# Substitutions in a minibinder against a Hymenobacter PRC-barrel protein

The target was a PRC-barrel domain-containing protein from Hymenobacter.

Target sequence: MEPVINLRRLRDLPDFEVADGYPDVRGWAVRGATGTALGTVSELLVDADAEQVRYLDAQLTGAPEPKRVLLPLHLAVLDAEARSVFIPSLTDAAVVAYPIYAEELLTPAYAAAMRQALGEAL

Starting binder: SERERRERETLVPFDLLKSLLPQFSEEELIRKLEEMGIEKEPLLRNRETGEYAPRPFFVTLYDFRRFARRQGLPPEYQ

Computed backbone of the complex, before any changes:
Amino acid sequence: MEPVINLRRLRDLPDFEVADGYPDVRGWAVRGATGTALGTVSELLVDADAEQVRYLDAQLTGAPEPKRVLLPLHLAVLDAEARSVFIPSLTDAAVVAYPIYAEELLTPAYAAAMRQALGEAL
Amino acid sequence: SERERRERETLVPFDLLKSLLPQFSEEELIRKLEEMGIEKEPLLRNRETGEYAPRPFFVTLYDFRRFARRQGLPPEYQ
């Protein structure tokens, strides 16, 4: 059985804060390839083993029902003027296919489904 | 210009550069950024020590495009 990744919410790490002059993107819109708002960022998530923020906890609203998801930070372009996080690979189809995140852990199955929805075959 | 102003205010994650240039190690990419005088924009600061965490960090879109051009990445990244 492959190991799971423990995720910590940034709010639960009292020794760390978002750096001065860097935008705290919690509450910003999530936008995809068309520029349409697809959801909202709820939290920054730290990969506990790497001790690095690697995911956004977000609520997507472009699917038939709202769903909570993890979005990889490495795909996110931050636009403070628009108060938006852009993930170009997050197409309307990707939103529909995106796996619902219900746990505090990142499982290998969830990671694979996430990559598949975003078209990251490699 | 207005485009340049927005590009200096837009942040691109360093990990995107890693994914686009997998032939280079992380250390090699950081060295290349430093050679071009590109500033790293850290996300996290330690409240107690005041020190910035080395990761994750971002670069401005302006610097990202300069770097992408230097590395010969496809036009859509320039």
């Amino acid at each position: 059985m492959e190991p799971v990744i423990n995720l910590r919410r940034l709010r639960d790490l009292p020794d760390f804060e978002v750096a001065d002059g860097y935008p705290d993107v919690r509450g910003w819109a999530v936008r995809g390839a068309t520029g349409t708002a697809l959801g909202t960022v709820s939290e920054l998530l730290v990969d506990a083993d790497a001790e690095q923020v690697r995911y956004l906890d977000a609520q997507l609203t472009g699917a038939p029902e709202p769903k909570r998801v993890l979005l990889p930070l490495h795909l996110a372009v931050l636009d403070a003027e628009a108060r938006s996080v852009f993930i170009p690979s997050l197409t309307d189809a990707a939103v529909v296919a995106y796996p619902i995140y219900a746990e505090e852990l990142l499982t290998p199955a969830y990671a694979a489904a996430m990559r598949q929805a975003l078209g990251e075959a490699l | 210009s207005e485009r340049e102003r927005r590009e200096r205010e837009t942040l691109v994650p360093f990990d995107l550069l890693k994914s686009l240039l997998p032939q280079f190690s992380e250390e090699e990419l950081i060295r290349k950024l430093e050679e071009m005088g590109i500033e790293k924009e850290p996300l996290l600061r330690n409240r107690e020590t005041g020190e910035y965490a080395p990761r994750p960090f971002f670069v401005t879109l302006y610097d990202f495009r300069r770097f992408a051009r230097r590395q010969g990445l496809p036009p859509e990244y320039q």

All structures and changes in binding described here were computed, and none was checked by experiment.

## 1. R45L

The first mutant, R45L in the binder's second strand, ranked higher than the starting design and became the template. Leucine gave up a salt bridge to target E17 but kept the backbone hydrogen bond to it, and lay against both E17 and A19. Binder R6 also gained a salt bridge to target D79, so the benefit may not have been local.

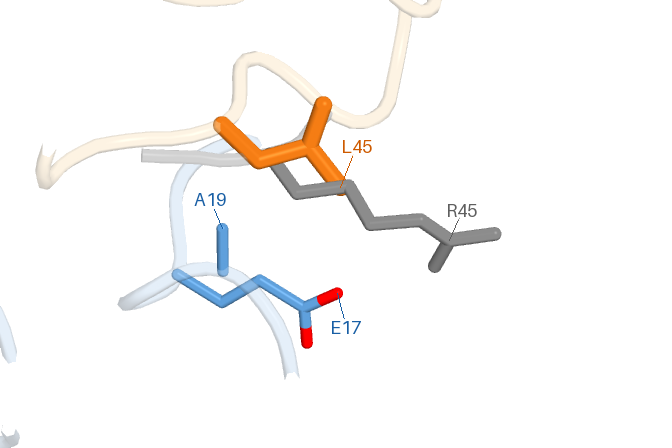
R45L beside target E17 and A19, with the old side chain gray, the new one orange and target residues blue. Dashes in these pictures mark polar contacts in a single prediction; a bond that most other predictions lack is treated as absent in the text.

## 2. F58H

With F58H in the third strand, predicted affinity decreased. Histidine retained phenylalanine's contacts with target L73 and L78, reached Y22 and hydrogen-bonded to the A76 backbone, while binder P42 lost contact with target Y22. Placing a polar ring against leucines may have carried a cost, but the contacts gave no clear explanation.

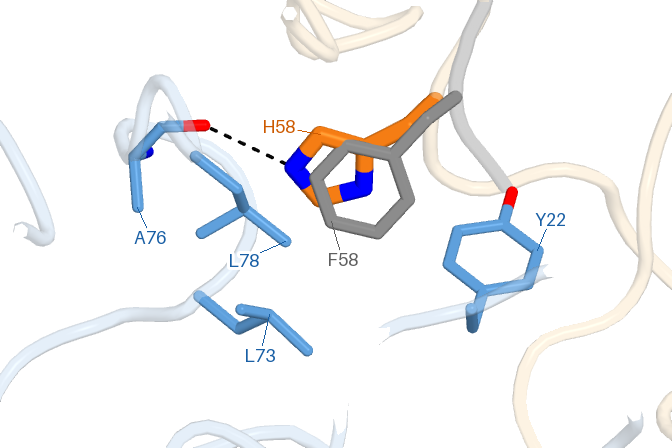
F58H among target Y22, L73, A76 and L78.

## 3. D15L, E41I, L43F, R55Y

Combining D15L in the second helix with the loop substitutions E41I, L43F and R55Y gave a poorer predicted binder. L15 still touched target H74 but lacked aspartate's hydrogen bond to it. F43 added hydrophobic contacts with target V18, L44 and V53, while I41 and Y55 kept their predecessors' partners. No single substitution could be blamed.

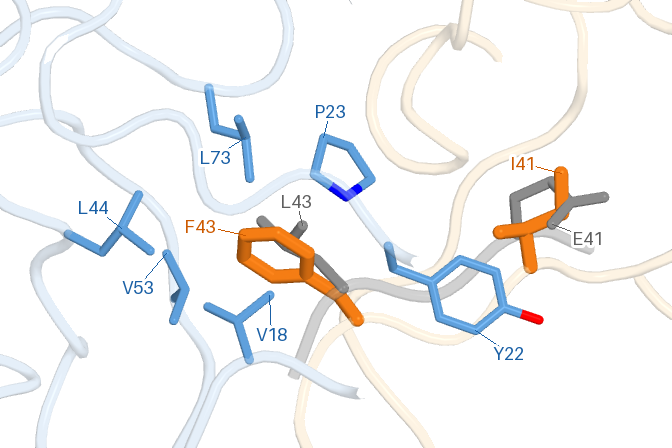
L43F and E41I with target V18, Y22, L44 and V53.

## 4. E41K, L45Q, N46R, F58H

The mutant carrying E41K, L45Q, N46R and F58H ranked higher, and all four substitutions entered the template. Q45 added hydrogen bonds to target E17 and the D20 backbone, and R46 formed a salt bridge with target E51 while staying against F16. H58 hydrogen-bonded to target Y22 and the A76 backbone, whereas K41 only grazed the surface.

Hydrogen-bond donors and positive charge plausibly suited this acidic stretch. F58H had ranked lower alone, so the other substitutions may have outweighed or altered its effect.

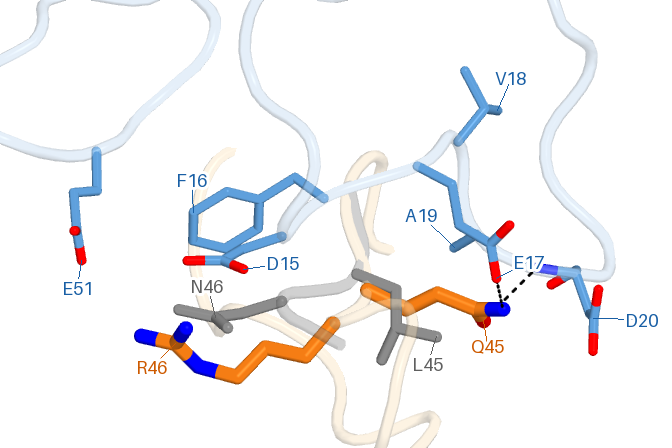
L45Q and N46R near target F16, E17, D20 and E51.

## 5. L11A, L44I, R46V, R47L

After L11A, L44I, R46V and R47L, predicted binding was far weaker, and the binder could not be placed reliably. In the template, L11 and L44 had covered hydrophobic target residues, while R46 and R47 had paired with target E51 and E17. Disturbing so many anchors together probably explained the drop.

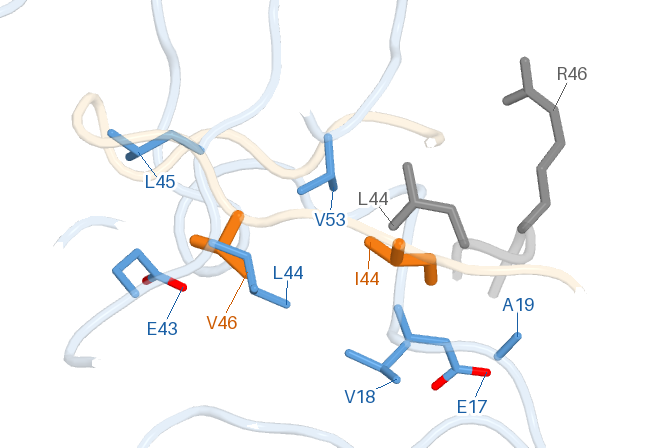
L44I and R46V, overlaid on the template's pose, near target E17, V18, L44 and V53.

## 6. L44K

On its own, L44K in the second strand ranked far lower. Lysine touched the same target residues as leucine had: L10, F16 and V53. All are nonpolar, so the likely penalty came from pulling a charged group out of water without giving it a partner.

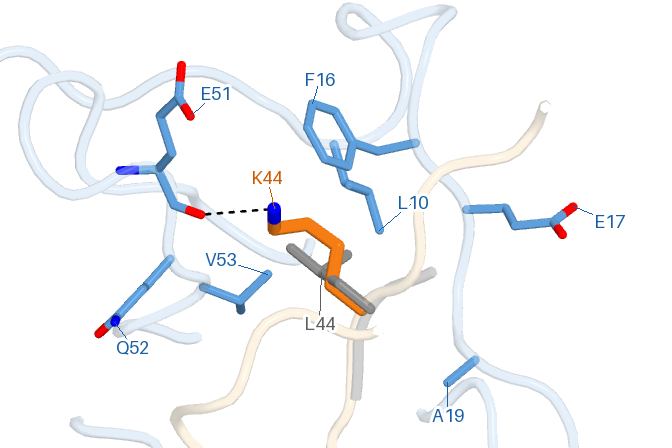
L44K with target L10, F16 and V53.

## 7. P54S

The loop substitution P54S left predicted affinity about the same and was not kept. Neither proline nor serine made a lasting contact with the target, which probably explained the tolerance.

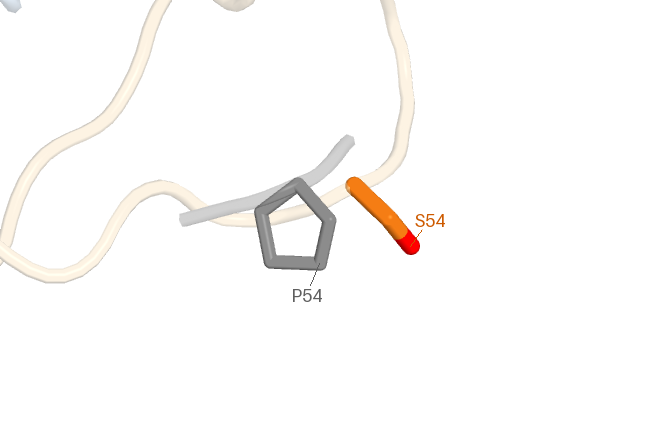
P54S, with no target residue near enough to be drawn.

## 8. K41Q, P42L, R46S, Y52R

Predicted affinity decreased with K41Q, P42L, R46S and Y52R. The short S46 lost the salt bridge to target E51 and most of the contact with F16. Q41 settled against target Y22, R52 hydrogen-bonded to the target D20 backbone, and position 42 stayed peripheral. Losing R46 was a plausible cause, though it was not isolated.

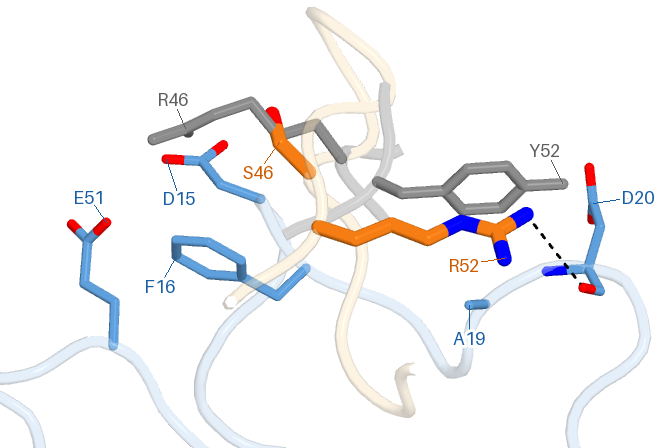
R46S and Y52R with target F16, A19, D20 and E51.

## 9. Q45Y, P54S

Together, Q45Y and P54S ranked about level with the template, which was retained. Tyrosine dropped glutamine's side-chain hydrogen bonds but preserved the backbone bond to target E17 and the packing against E17 and A19. Those side-chain bonds therefore seemed replaceable.

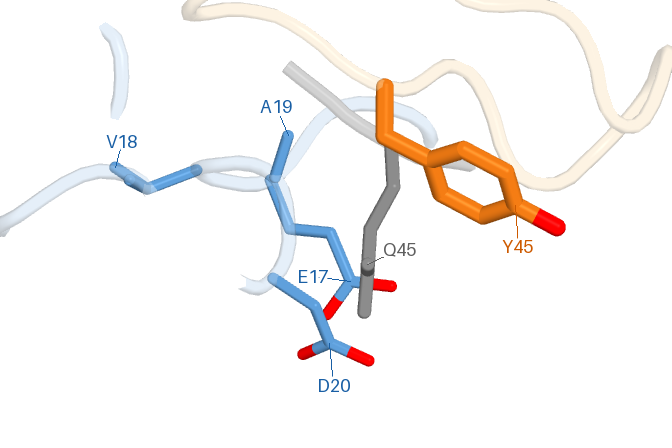
Q45Y alongside target E17, V18, A19 and D20.

## 10. Q45M

Q45M made no appreciable difference to predicted binding and was not adopted. Like tyrosine, methionine rested on target E17 and A19 with the backbone hydrogen bond intact. This suggested that main-chain pairing mattered more here than side-chain polarity.

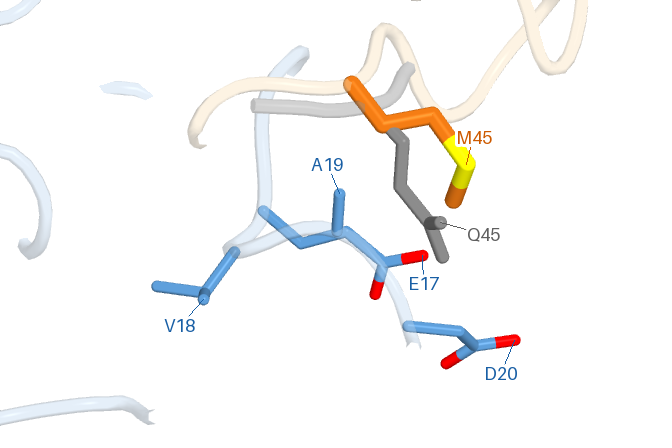
Q45M beside target E17, V18, A19 and D20.

## 11. R6K

R6K, in the first helix, was a comparable predicted binder, and the template kept arginine. Lysine only brushed target E81, where arginine had formed a salt bridge. Binder R5 took over that pairing, which may have offset the loss.

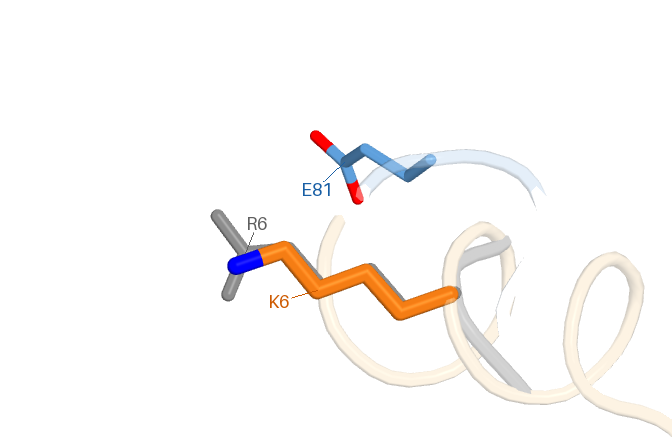
R6K near target E81.

## 12. T10I, R55G

With the loop substitutions T10I and R55G, predicted affinity increased, and this mutant became the template. Threonine had only skimmed target V77, L78 and D79, whereas isoleucine packed against D79. G55 gave up most of arginine's contact with target Q52, and binder P56 left target V53 and L73. Either better packing at position 10 or a more flexible loop could have helped.

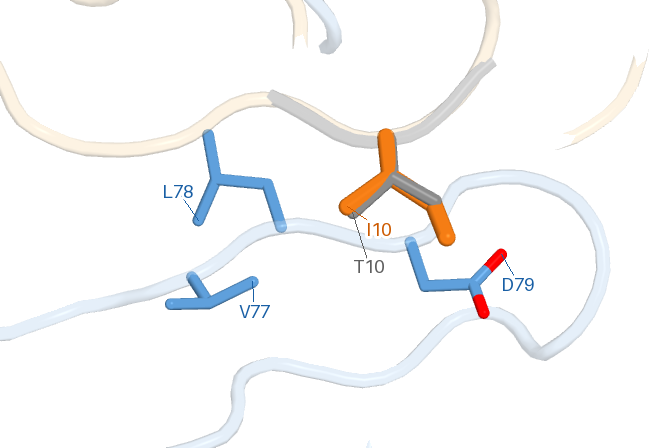
T10I next to target V77, L78 and D79.

## 13. D15G, L44Y

Pairing D15G with L44Y produced a much poorer predicted binder. Glycine nearly lost contact with target H74 and may have loosened the binder's second helix. Y44 stayed on target L10 and V53 but exchanged F16 for target V18 and L44. Taken with L44K, this hinted that the site preferred a compact, nonpolar side chain, although D15G may have contributed.

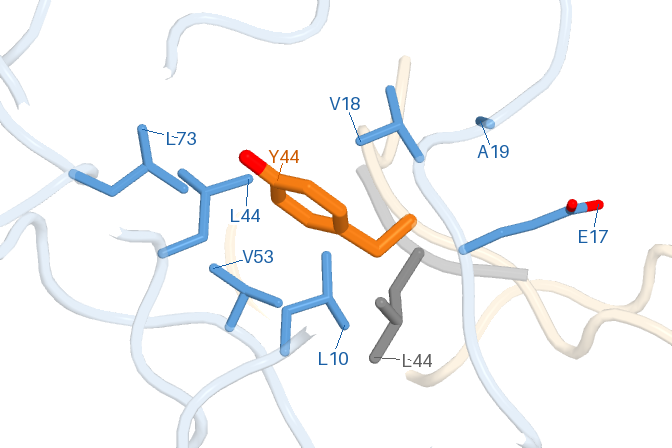
Binder L44Y among target L10, V18, L44 and V53.

## 14. I10R, Q45H

The mutant with I10R and Q45H ranked lower. R10 gained a salt bridge to target D79, but binder R6 lost its bridges to both D79 and E81, perhaps because the arginines competed for one acidic patch. H45 kept the bonds to target E17 but lost the one to the D20 backbone, so either substitution could have been responsible.

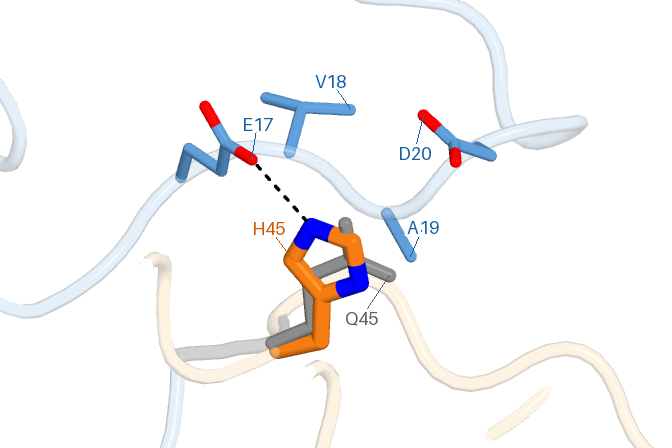
Q45H with target E17, V18, A19 and D20.

## 15. P42I, R46Y, Y52R, H58D

Predicted affinity decreased sharply with P42I, R46Y, Y52R and H58D, and no dependable model of the complex emerged. Judging from the template, R46Y removed the partner of target E51, and H58D put a charge where a ring had lain against target Y22, L73 and L78. Both were plausible liabilities.

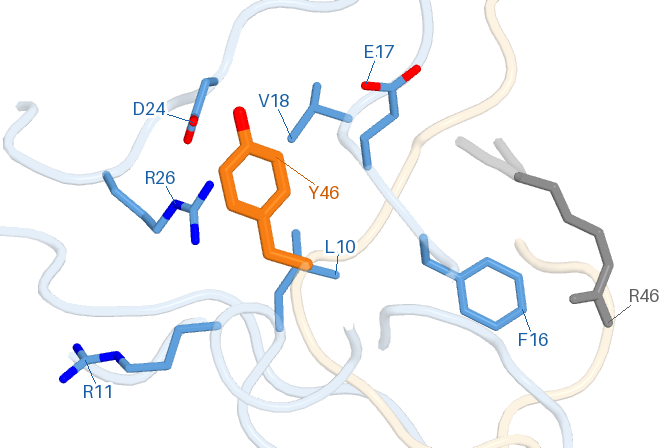
R46Y, overlaid on the template's pose, near target L10, F16, E17 and V18.

## 16. Q45R

Restoring the original arginine through Q45R left predicted binding essentially unchanged, so glutamine stayed. Salt bridges to target E17 and D20 replaced glutamine's side-chain hydrogen bonds, and the backbone pairing persisted. Since leucine had outranked arginine in the starting design, the preference here apparently depended on the surrounding sequence.

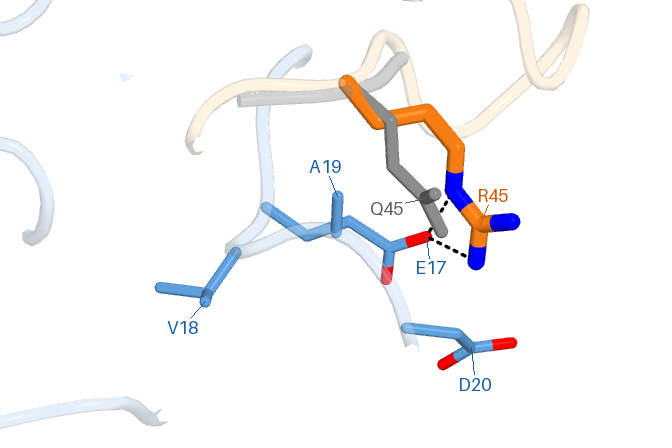
Q45R near target E17, V18, A19 and D20.

## 17. P13N, P42R

P13N combined with P42R ranked far lower. In the first strand, P13 had nestled against target H74, L75, A76 and V77, but asparagine reached only H74. Position 42 hardly met the target before or after, making the loss of P13's nonpolar ring the likelier cause. Removing either proline could also have changed the backbone's shape.

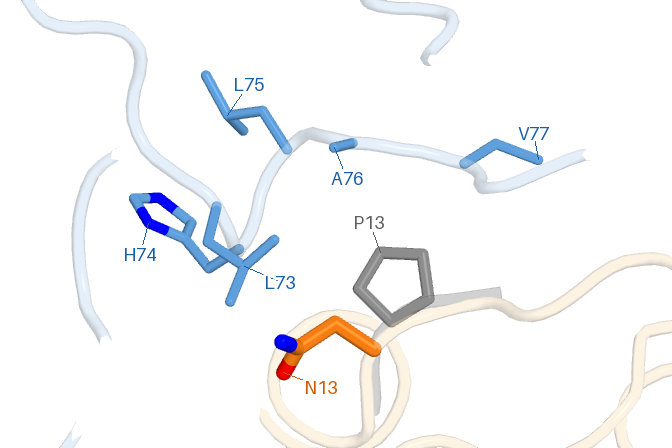
P13N with target L73, H74, L75, A76 and V77.

## 18. D15T, P42I, L43Y, R47V

Predicted binding was weaker with D15T, P42I, L43Y and R47V. Y43 made broader contact than leucine and hydrogen-bonded to the backbone of target P23 and V25, as T15 did to that of target H74. I42 remained marginal. V47, however, lost the salt bridge to target E17 and the hydrogen bonds to the P14 and F16 backbone, which may have outweighed the gains.

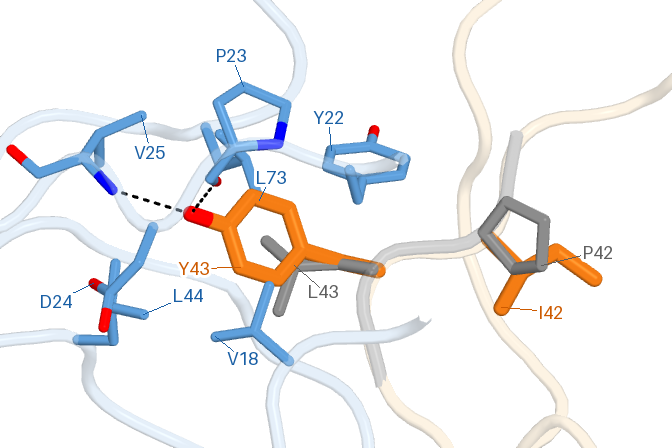
L43Y and P42I with target V18, Y22, P23, V25, L44 and L73.

## The best design and what the predictions favored

Mutant 12 was the best overall and ranked far higher than the starting design, from which it differed by T10I, E41K, R45Q, N46R, R55G and F58H.

Final binder: SERERREREILVPFDLLKSLLPQFSEEELIRKLEEMGIEKKPLLQRRETGEYAPGPFHVTLYDFRRFARRQGLPPEYQ

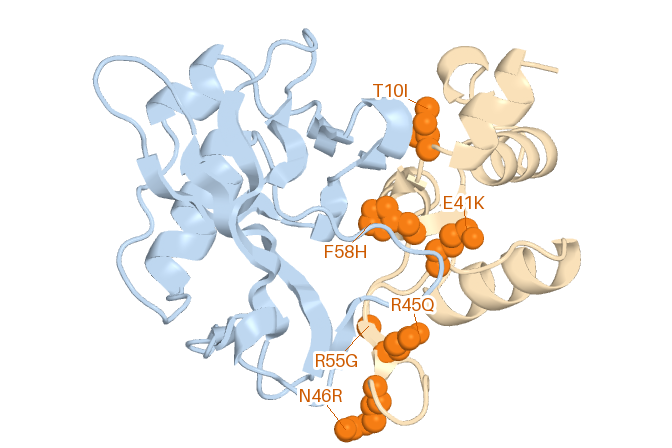
The final complex, with the target pale blue, the binder pale orange and side chains that differ from the start as orange spheres.

The predictions favored a binder that paired its backbone with two target segments: binder L43, Q45 and R47 with target A19, E17 and D15, and binder L11 with target L78. Nonpolar packing surrounded these bonds. The clearest case was leucine at binder position 44, against target L10, F16 and V53. Combined substitutions also supported keeping binder L11, L43 and P13, with a ring at position 58, where histidine was favored only alongside other changes.

Near the target's acidic residues, the preferred design had arginines at 46 and 47 for E51 and E17, and isoleucine at 10 beside D79. Position 45 tolerated glutamine, methionine, tyrosine and arginine, while 6 accepted lysine and 54 serine.

The predictions argued most directly against lysine at binder position 44. Mutants that included an aromatic residue at 43 or 44, aspartate at 58, or the loss of P13, R46 or R47 also ranked lower, even when they gained contacts elsewhere.